# Mutating a nanobody against a SirA family protein

The target is a SirA family protein from Pasteurellaceae, possibly a single domain of it: MPVLDLRRYHCPIPLLMTKDALEKLAKGHYLEIQFGNTSAVKDFEVLCKEMGYRIISCKKLTALNGQIEYEMKISN

The starting binder is a nanobody of 113 residues: DVQLVESGGGLVQPGGSLRLSCAASESIVRRNNMAWYRQGPGEQRELVAVITRGDETDYADSVKGRFTISRDNAKNMVYLLMSNLRPEDTAVYYCNRLVGGPWGQGTQVTVSS

Computed backbone of the complex, before any changes:
């Protein structure tokens, strides 16, 4: 399962990267994205709905520096 | 398959300018969001600039106002104009699709007095 680390990017880059990765995602395969507090979960939810992809899970994590991060798994 | 060849790097003094070029496989530039990345010694490869399919651009904070990304779809070329270069800009520069791979050889930029 490919993993796309978006934690070091600001709008609009995380969404652009996710869209590009999803366009290459084969049916029956998964993409994991990792993003930080500079991105909104809602924006990825809207993107997935618009593109027709399904969100399998979204885990809220605490990074070593105490900041909130997310791990989202997306299915084609 | 995607093929990318970066060129135009070199040794330049602080405050200097360079123009990097990226020759890409047919239609890759037109059909994709394109980007320049760089990797300094002992560092992770980092995004420097992006140009979308719609010609919108964005830049890493560290290079805003100094670097300009552009492309020529007819020639399958992407460019990075670097101005007011600093020692911390020293890196191997790579061109690719925004979510990319495989990577080319890159082109070395060294900023030193």
């Amino acid at each position: 399962m490919p993993v796309l680390d978006l934690r070091r990017y600001h709008c609009p880059i995380p969404l652009l990267m996710t869209k590009d990765a999803l366009e290459k995602l084969a049916k029956g395969h998964y993409l994991e994205i990792q993003f930080g507090n500079t991105s909104a979960v809602k924006d990825f939810e809207v993107l997935c709905k618009e593109m027709g992809y399904r969100i399998i899970s979204c885990k809220k994590l605490t990074a070593l520096n105490g900041q909130i991060e997310y791990e989202m798994k997306i299915s084609n | 398959d995607v093929q990318l060849v970066e060129s135009g790097g070199g040794l330049v003094q602080p405050g200097g300018s360079l123009r990097l070029s990226c020759a890409a496989s047919e239609s890759i530039v037109r059909r994709n969001n394109m980007a320049w990345y760089r990797q300094g010694p002992g560092e992770q490869r980092e995004l420097v600039a992006v140009i979308t399919r719609g010609d919108e651009t964005d830049y890493a904070d560290s290079v805003k106002g100094r670097f300009t990304i552009s492309r020529d779809n007819a020639k399958n070329m992407v460019y990075l104009l670097m101005s007011n270069l600093r020692p911390e800009d020293t890196a191997v520069y790579y061109c690719n699709r925004l979510v990319g791979g495989p990577w080319g050889q890159g082109t070395q930029v060294t900023v030193s007095s």

The site combines the target's loop residues R8, Y9 and P12 with a helical surface, hydrophobic at I13, L16 and M17 and charged at D20, E23 and K24. The nanobody meets it with all three CDRs and with framework residues such as R45 and L47. Numbering runs sequentially along each chain and follows no antibody scheme.

Every complex here is a computer model, and every binding outcome is a prediction drawn from it, not a measurement. Each mutant is built on the current lead, initially the starting nanobody, and compared with it.

## N33→F/V50→I

With N33→F/V50→I, predicted affinity falls sharply. In the lead, N33 of CDR1 lies against the target's D20 and hydrogen-bonds to it, while V50 of CDR2 touches the target's I13. Phenylalanine cannot keep that bond, and both replacements add bulk. The mutant has no reliable pose, and either mutation could be responsible.

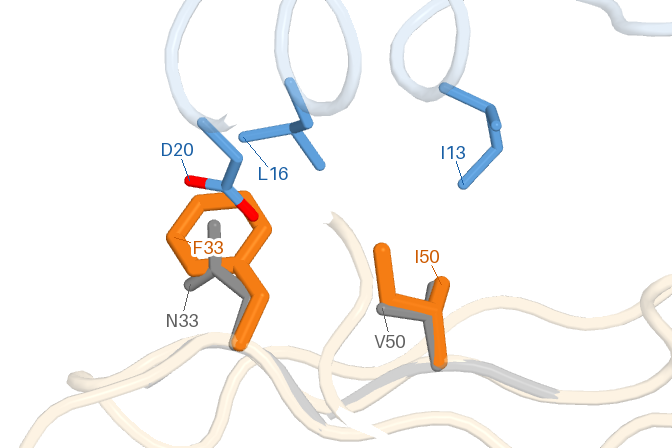
N33→F/V50→I overlaid on the lead's pose, with old side chains gray, new ones orange and target residues I13, L16 and D20 blue. Only one of the repeated predictions is pictured each time, with dashes for its possible hydrogen bonds; the text counts only contacts that most of the models share.

## R53→L

R53→L makes the nanobody much less likely to bind, by the model. This CDR2 arginine forms a salt bridge with the target's E23, although it also sits near the like-charged K19. With leucine, no dependable complex emerges. Losing the salt bridge apparently costs more than removing the repulsion gains.

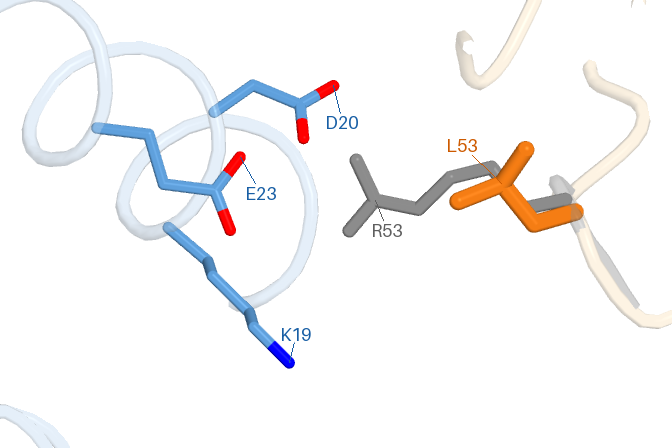
R53→L superimposed on the lead's pose, beside target residues K19, D20 and E23.

## V50→T/R97→E

Predicted affinity rises with V50→T/R97→E, and this mutant becomes the current lead. R97 in CDR3 places a positive charge near the target's K24; glutamate turns that repulsion into a salt bridge. Threonine, close to valine in shape, keeps the contact with the target's I13. The charge reversal is the likelier explanation, though the two mutations are not tested separately.

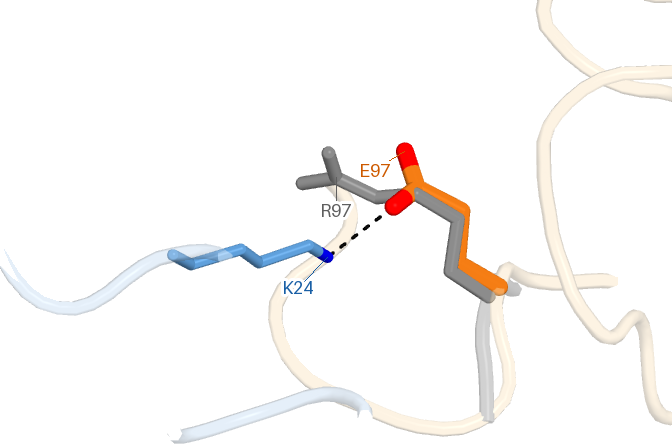
R97→E and the target's K24.

## E97→Y/V99→F

For E97→Y/V99→F, predicted affinity is far lower, and the lead stays. Tyrosine gives up the charge that pairs with the target's K24. V99, also in CDR3, rests against the target's M17, D20 and A21 and makes a backbone hydrogen bond to K24, so a ring there may crowd the helix. The model cannot place this mutant with confidence, and the pair leaves the cause open.

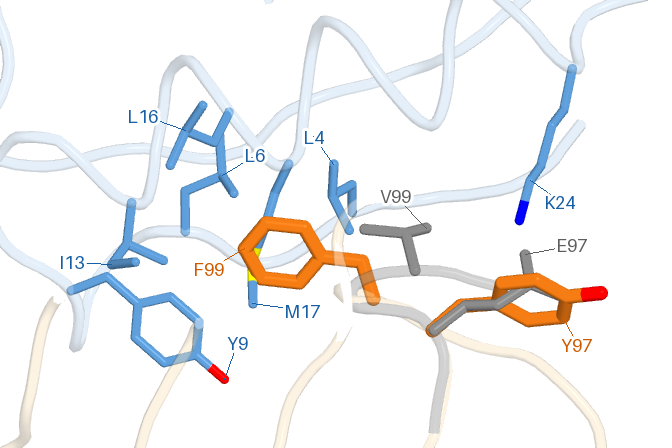
E97→Y/V99→F laid onto the lead's pose, with target residues including L16, M17 and K24.

## N33→G/G100→N

N33→G/G100→N brings a steep fall in predicted affinity. Glycine removes the side chain that hydrogen-bonds to the target's D20. G100 in CDR3 only grazes the target's K24, but replacing a glycine can alter a loop's shape. With the pose uncertain, the lost bond is a plausible but unproven cause.

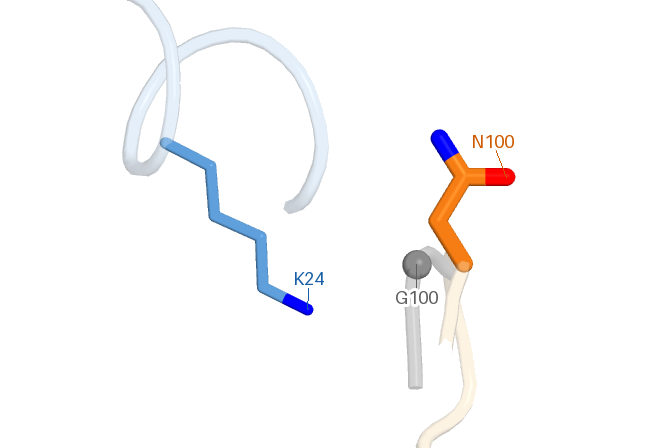
G100→N overlaid on the lead's pose, near the target's K24.

## T52→R/D58→E

By the model, T52→R/D58→E is far less likely to bind. Both positions are in CDR2 and face nonpolar target residues: T52 touches L16, and D58 touches P12 and I13. Longer charged side chains probably suit this patch poorly, since burying a charge without a partner is costly. No trustworthy pose remains to show which matters more.

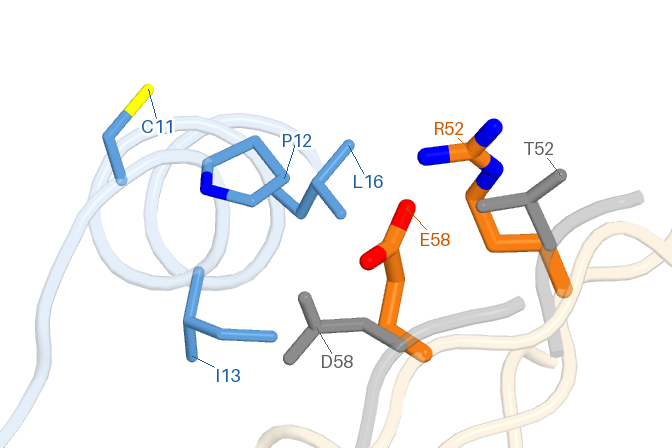
T52→R/D58→E with target residues C11, P12, I13 and L16.

## D58→Y

D58→Y raises predicted affinity and is carried forward. Where aspartate meets the target's P12 and I13, tyrosine lies against P12 and L16. Aromatic rings pack well on proline and leucine, so the gain plausibly comes from covering a hydrophobic patch with a ring in place of a charge.

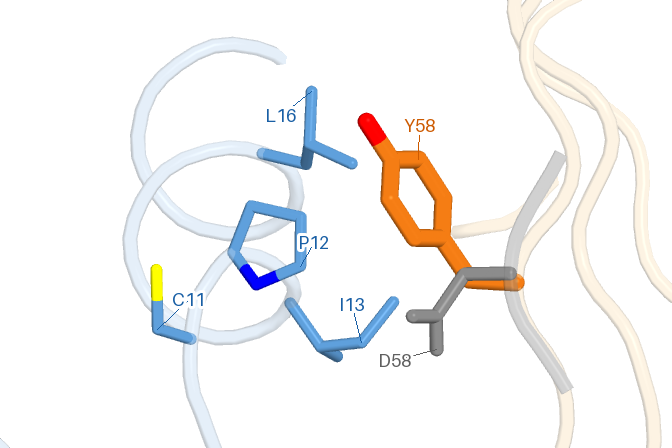
D58→Y beside the target's C11, P12, I13 and L16.

## N32→K/L98→V

Predicted affinity drops heavily with N32→K/L98→V. N32 in CDR1 just brushes the target's K24, so lysine would bring like charges together. L98 in CDR3 covers the target's L16 and M17, which the shorter valine may fail to reach. Both explanations remain inferences, as the model settles on no clear arrangement.

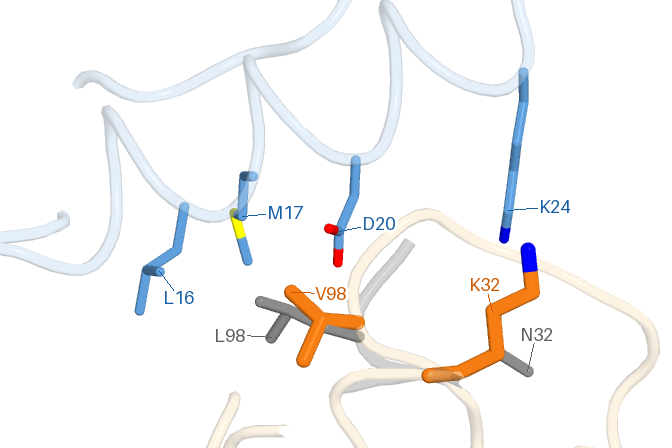
N32→K/L98→V superimposed on the lead's pose, with target residues L16, M17, D20 and K24.

## N32→W

With N32→W, predicted affinity is higher, making this the current lead. Asparagine scarcely reaches the target's K24, whereas tryptophan spreads across D20, E23 and K24. Charged side chains have nonpolar stems on which a broad ring can rest. The binder's R53 also gains a salt bridge to the target's D20, so the benefit may be partly indirect.

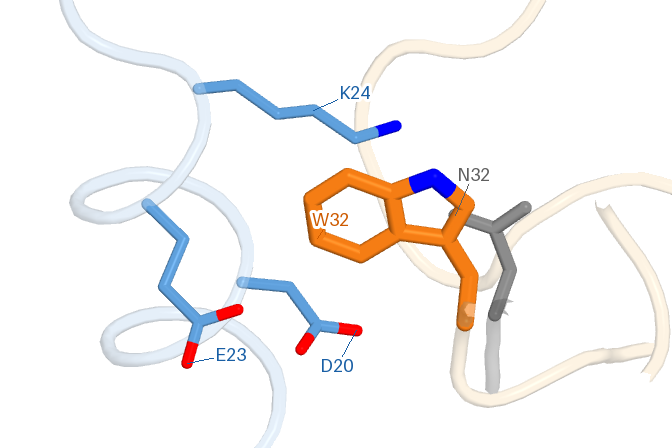
N32→W with the target's D20, E23 and K24.

## T52→V

T52→V lowers predicted affinity and is not kept. Threonine touches the target's L16, but valine holds no steady contact. Elsewhere the binder's W32, L47 and T50 lose their packing on the target's D20, Y9 and I13, respectively. New contacts from the binder's L98 to D20, and V99 to L4 and D20, apparently do not compensate. Since valine and threonine are so similar in shape, the hydroxyl may help position CDR2.

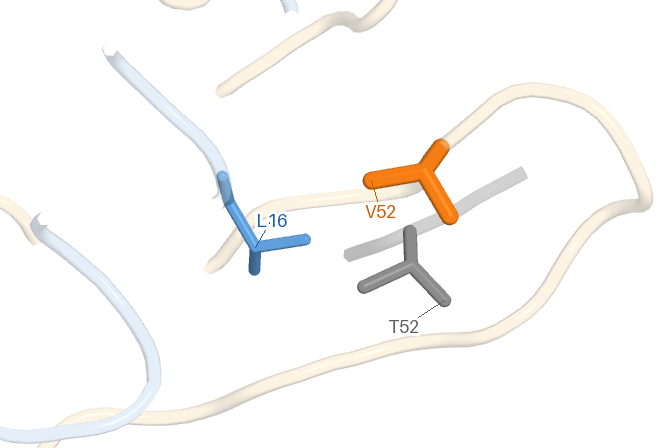
T52→V and the target's L16.

## R53→K/Y58→F

Predicted affinity is essentially unchanged by R53→K/Y58→F, so the lead stays. Lysine keeps the salt bridge to the target's E23, dropping both the bridge to D20 and the close approach to K19. Phenylalanine keeps the target's P12 and L16, but not I13, which tyrosine also touches in the current lead. A positive charge and a ring seem to be the important features, although opposing effects could be cancelling.

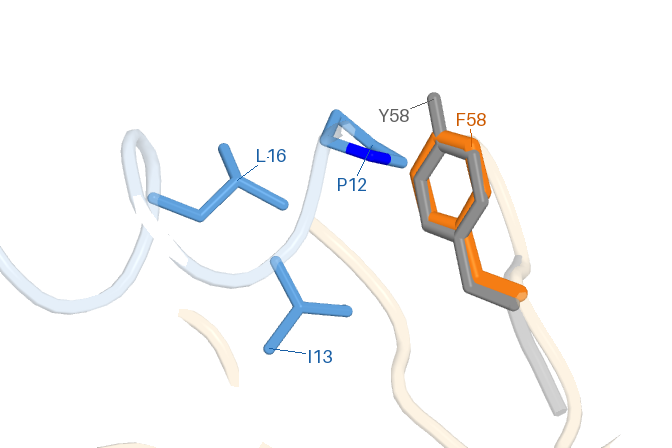
Y58→F next to target residues P12, I13 and L16.

## R53→N/Y58→E

R53→N/Y58→E is much less likely to bind, according to the model, which finds no convincing pose. Asparagine cannot make arginine's salt bridges to the target's D20 and E23, and glutamate returns a charge to the patch at P12, I13 and L16. The result agrees with the earlier single mutations at both positions, without dividing the loss between them.

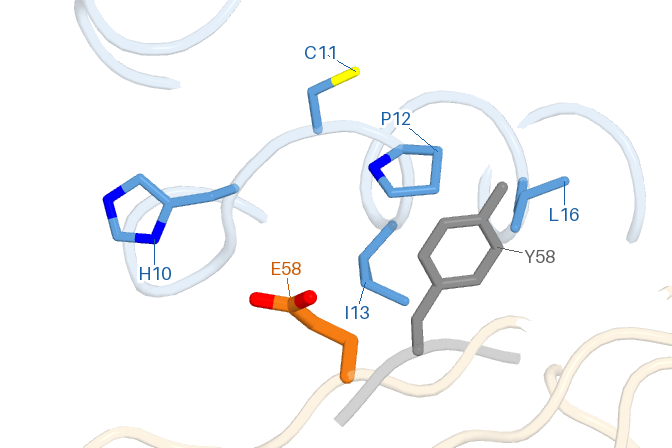
Y58→E with target residues H10, C11, P12, I13 and L16.

## N33→Y

Predicted affinity is much lower for N33→Y. Tyrosine touches the target's L16 and D20, but the hydrogen bond to D20 disappears and the nanobody shifts. Its W32, T50 and T52 lose their contacts with the target's D20, I13 and L16, respectively. Along with the paired phenylalanine and glycine mutants, this suggests that position 33 needs both a compact side chain and its hydrogen bond.

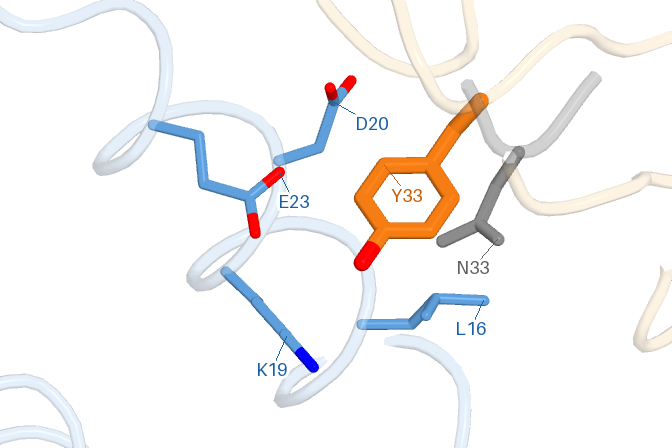
N33→Y among the target's L16, K19, D20 and E23.

## Y58→W/G100→K

Y58→W/G100→K cuts predicted affinity severely. Tryptophan may be too large for the place tyrosine occupies on the target's P12, I13 and L16. Lysine at 100 would add positive charge near the target's K24. The modelled complex is too uncertain to distinguish these possibilities.

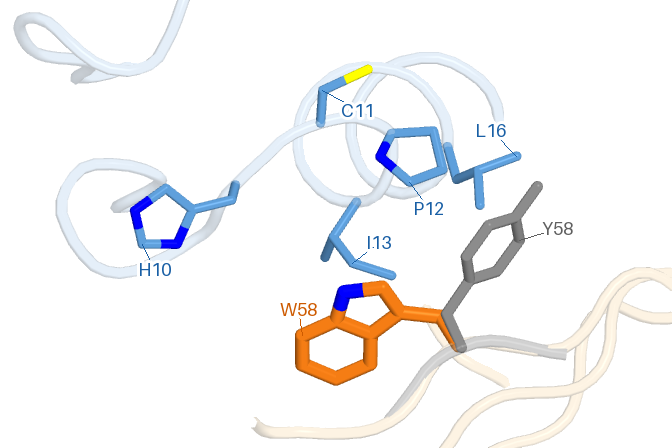
Y58→W laid onto the lead's pose, with target residues H10, C11, P12, I13 and L16.

## V99→F

V99→F on its own causes a large fall in predicted affinity, again without a reliable pose. Valine fits against the target's M17, D20 and A21 while its backbone bonds to K24. A ring probably cannot fit without displacing that backbone. This mutation could therefore account for the earlier E97→Y/V99→F result, leaving the effect of tyrosine at 97 unknown.

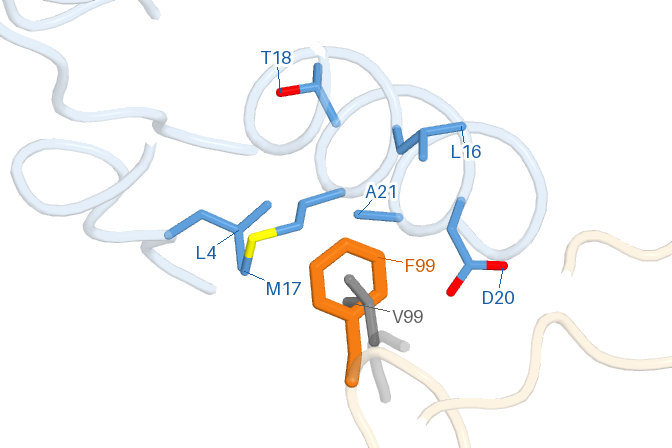
V99→F with target residues including M17, D20 and A21.

## T57→P/G100→P

With T57→P/G100→P the nanobody is more likely to bind, by the model, and both prolines are kept. Position 57 in CDR2 has no steady target contact before or after, and position 100 loses its faint touch on the target's K24. The binder's R53 no longer sits near the target's K19, but the contacts otherwise do not explain the gain. Proline restricts the backbone, so one or both may steady the loops.

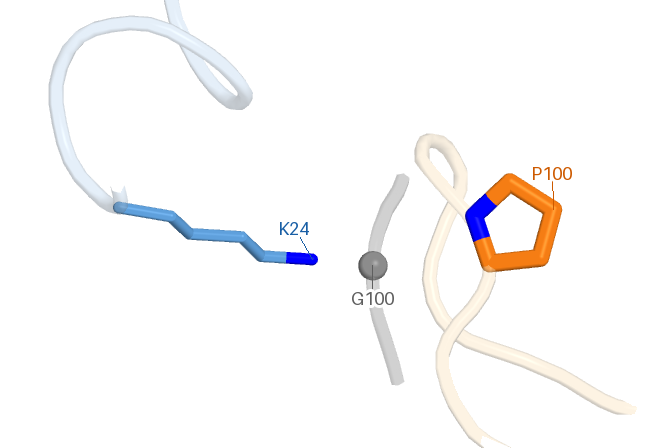
G100→P and the target's K24.

## T52→W/L98→F

Predicted affinity falls a long way with T52→W/L98→F, and the lead is unchanged. The binder's T52 and L98 both touch the target's L16, and L98 also covers M17. Two large rings converging on the same leucine may overfill the space, but there is no credible pose to confirm this or single out either mutation.

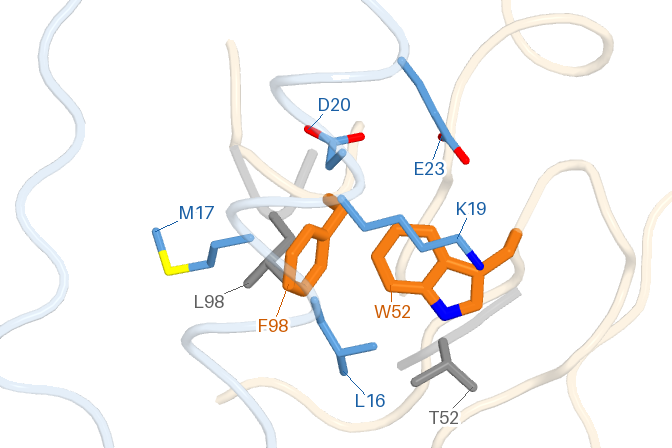
T52→W/L98→F with target residues L16, M17, K19, D20 and E23.

## The final design

The best design overall carries N32→W/V50→T/T57→P/D58→Y/R97→E/G100→P. Its predicted affinity is far higher than that of the starting nanobody, and its interface is modelled with confidence.

Its sequence is: DVQLVESGGGLVQPGGSLRLSCAASESIVRRWNMAWYRQGPGEQRELVATITRGDEPYYADSVKGRFTISRDNAKNMVYLLMSNLRPEDTAVYYCNELVPGPWGQGTQVTVSS

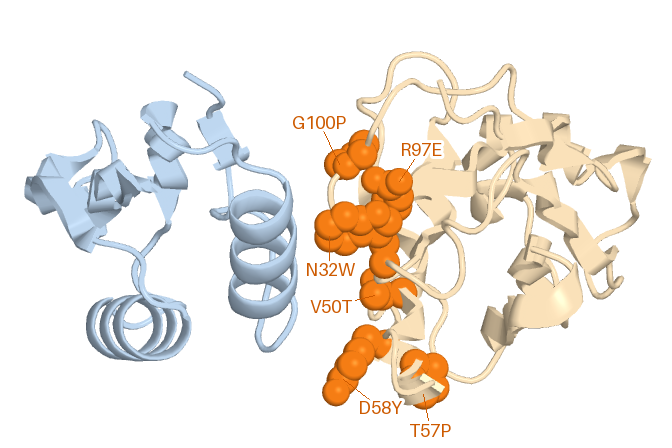
The whole final complex, with the target pale blue, the binder pale orange and the side chains that differ from the start as orange spheres.

## What this target wants from a binder

On the target's hydrophobic patch, the predictions favor side chains of well-matched size. The binder's Y58 covers P12 and L16, and phenylalanine appears acceptable there. T50 meets I13, T52 meets L16, L98 spans L16 and M17, and the compact V99 rests on M17 with its backbone bonded to K24. In the framework, the unmutated L47 touches the target's Y9 and I13, and R45 makes a backbone hydrogen bond to R8.

On the charged part of the helix, they favor N33 bonding to the target's D20, a positive residue at 53 facing E23, and tryptophan at 32 across D20, E23 and K24. Glutamate at 97 opposite K24 and prolines at 57 and 100 also belong to the preferred design, though each is supported only as part of a double mutant.

The clearest things to avoid, by these predictions, are a ring at 33 or 99, an uncharged residue at 53, valine at 52 and an acidic residue at 58. Paired mutations add more tentative warnings against bulk at 52, resizing L98, tryptophan at 58 and positive charge near the target's K24.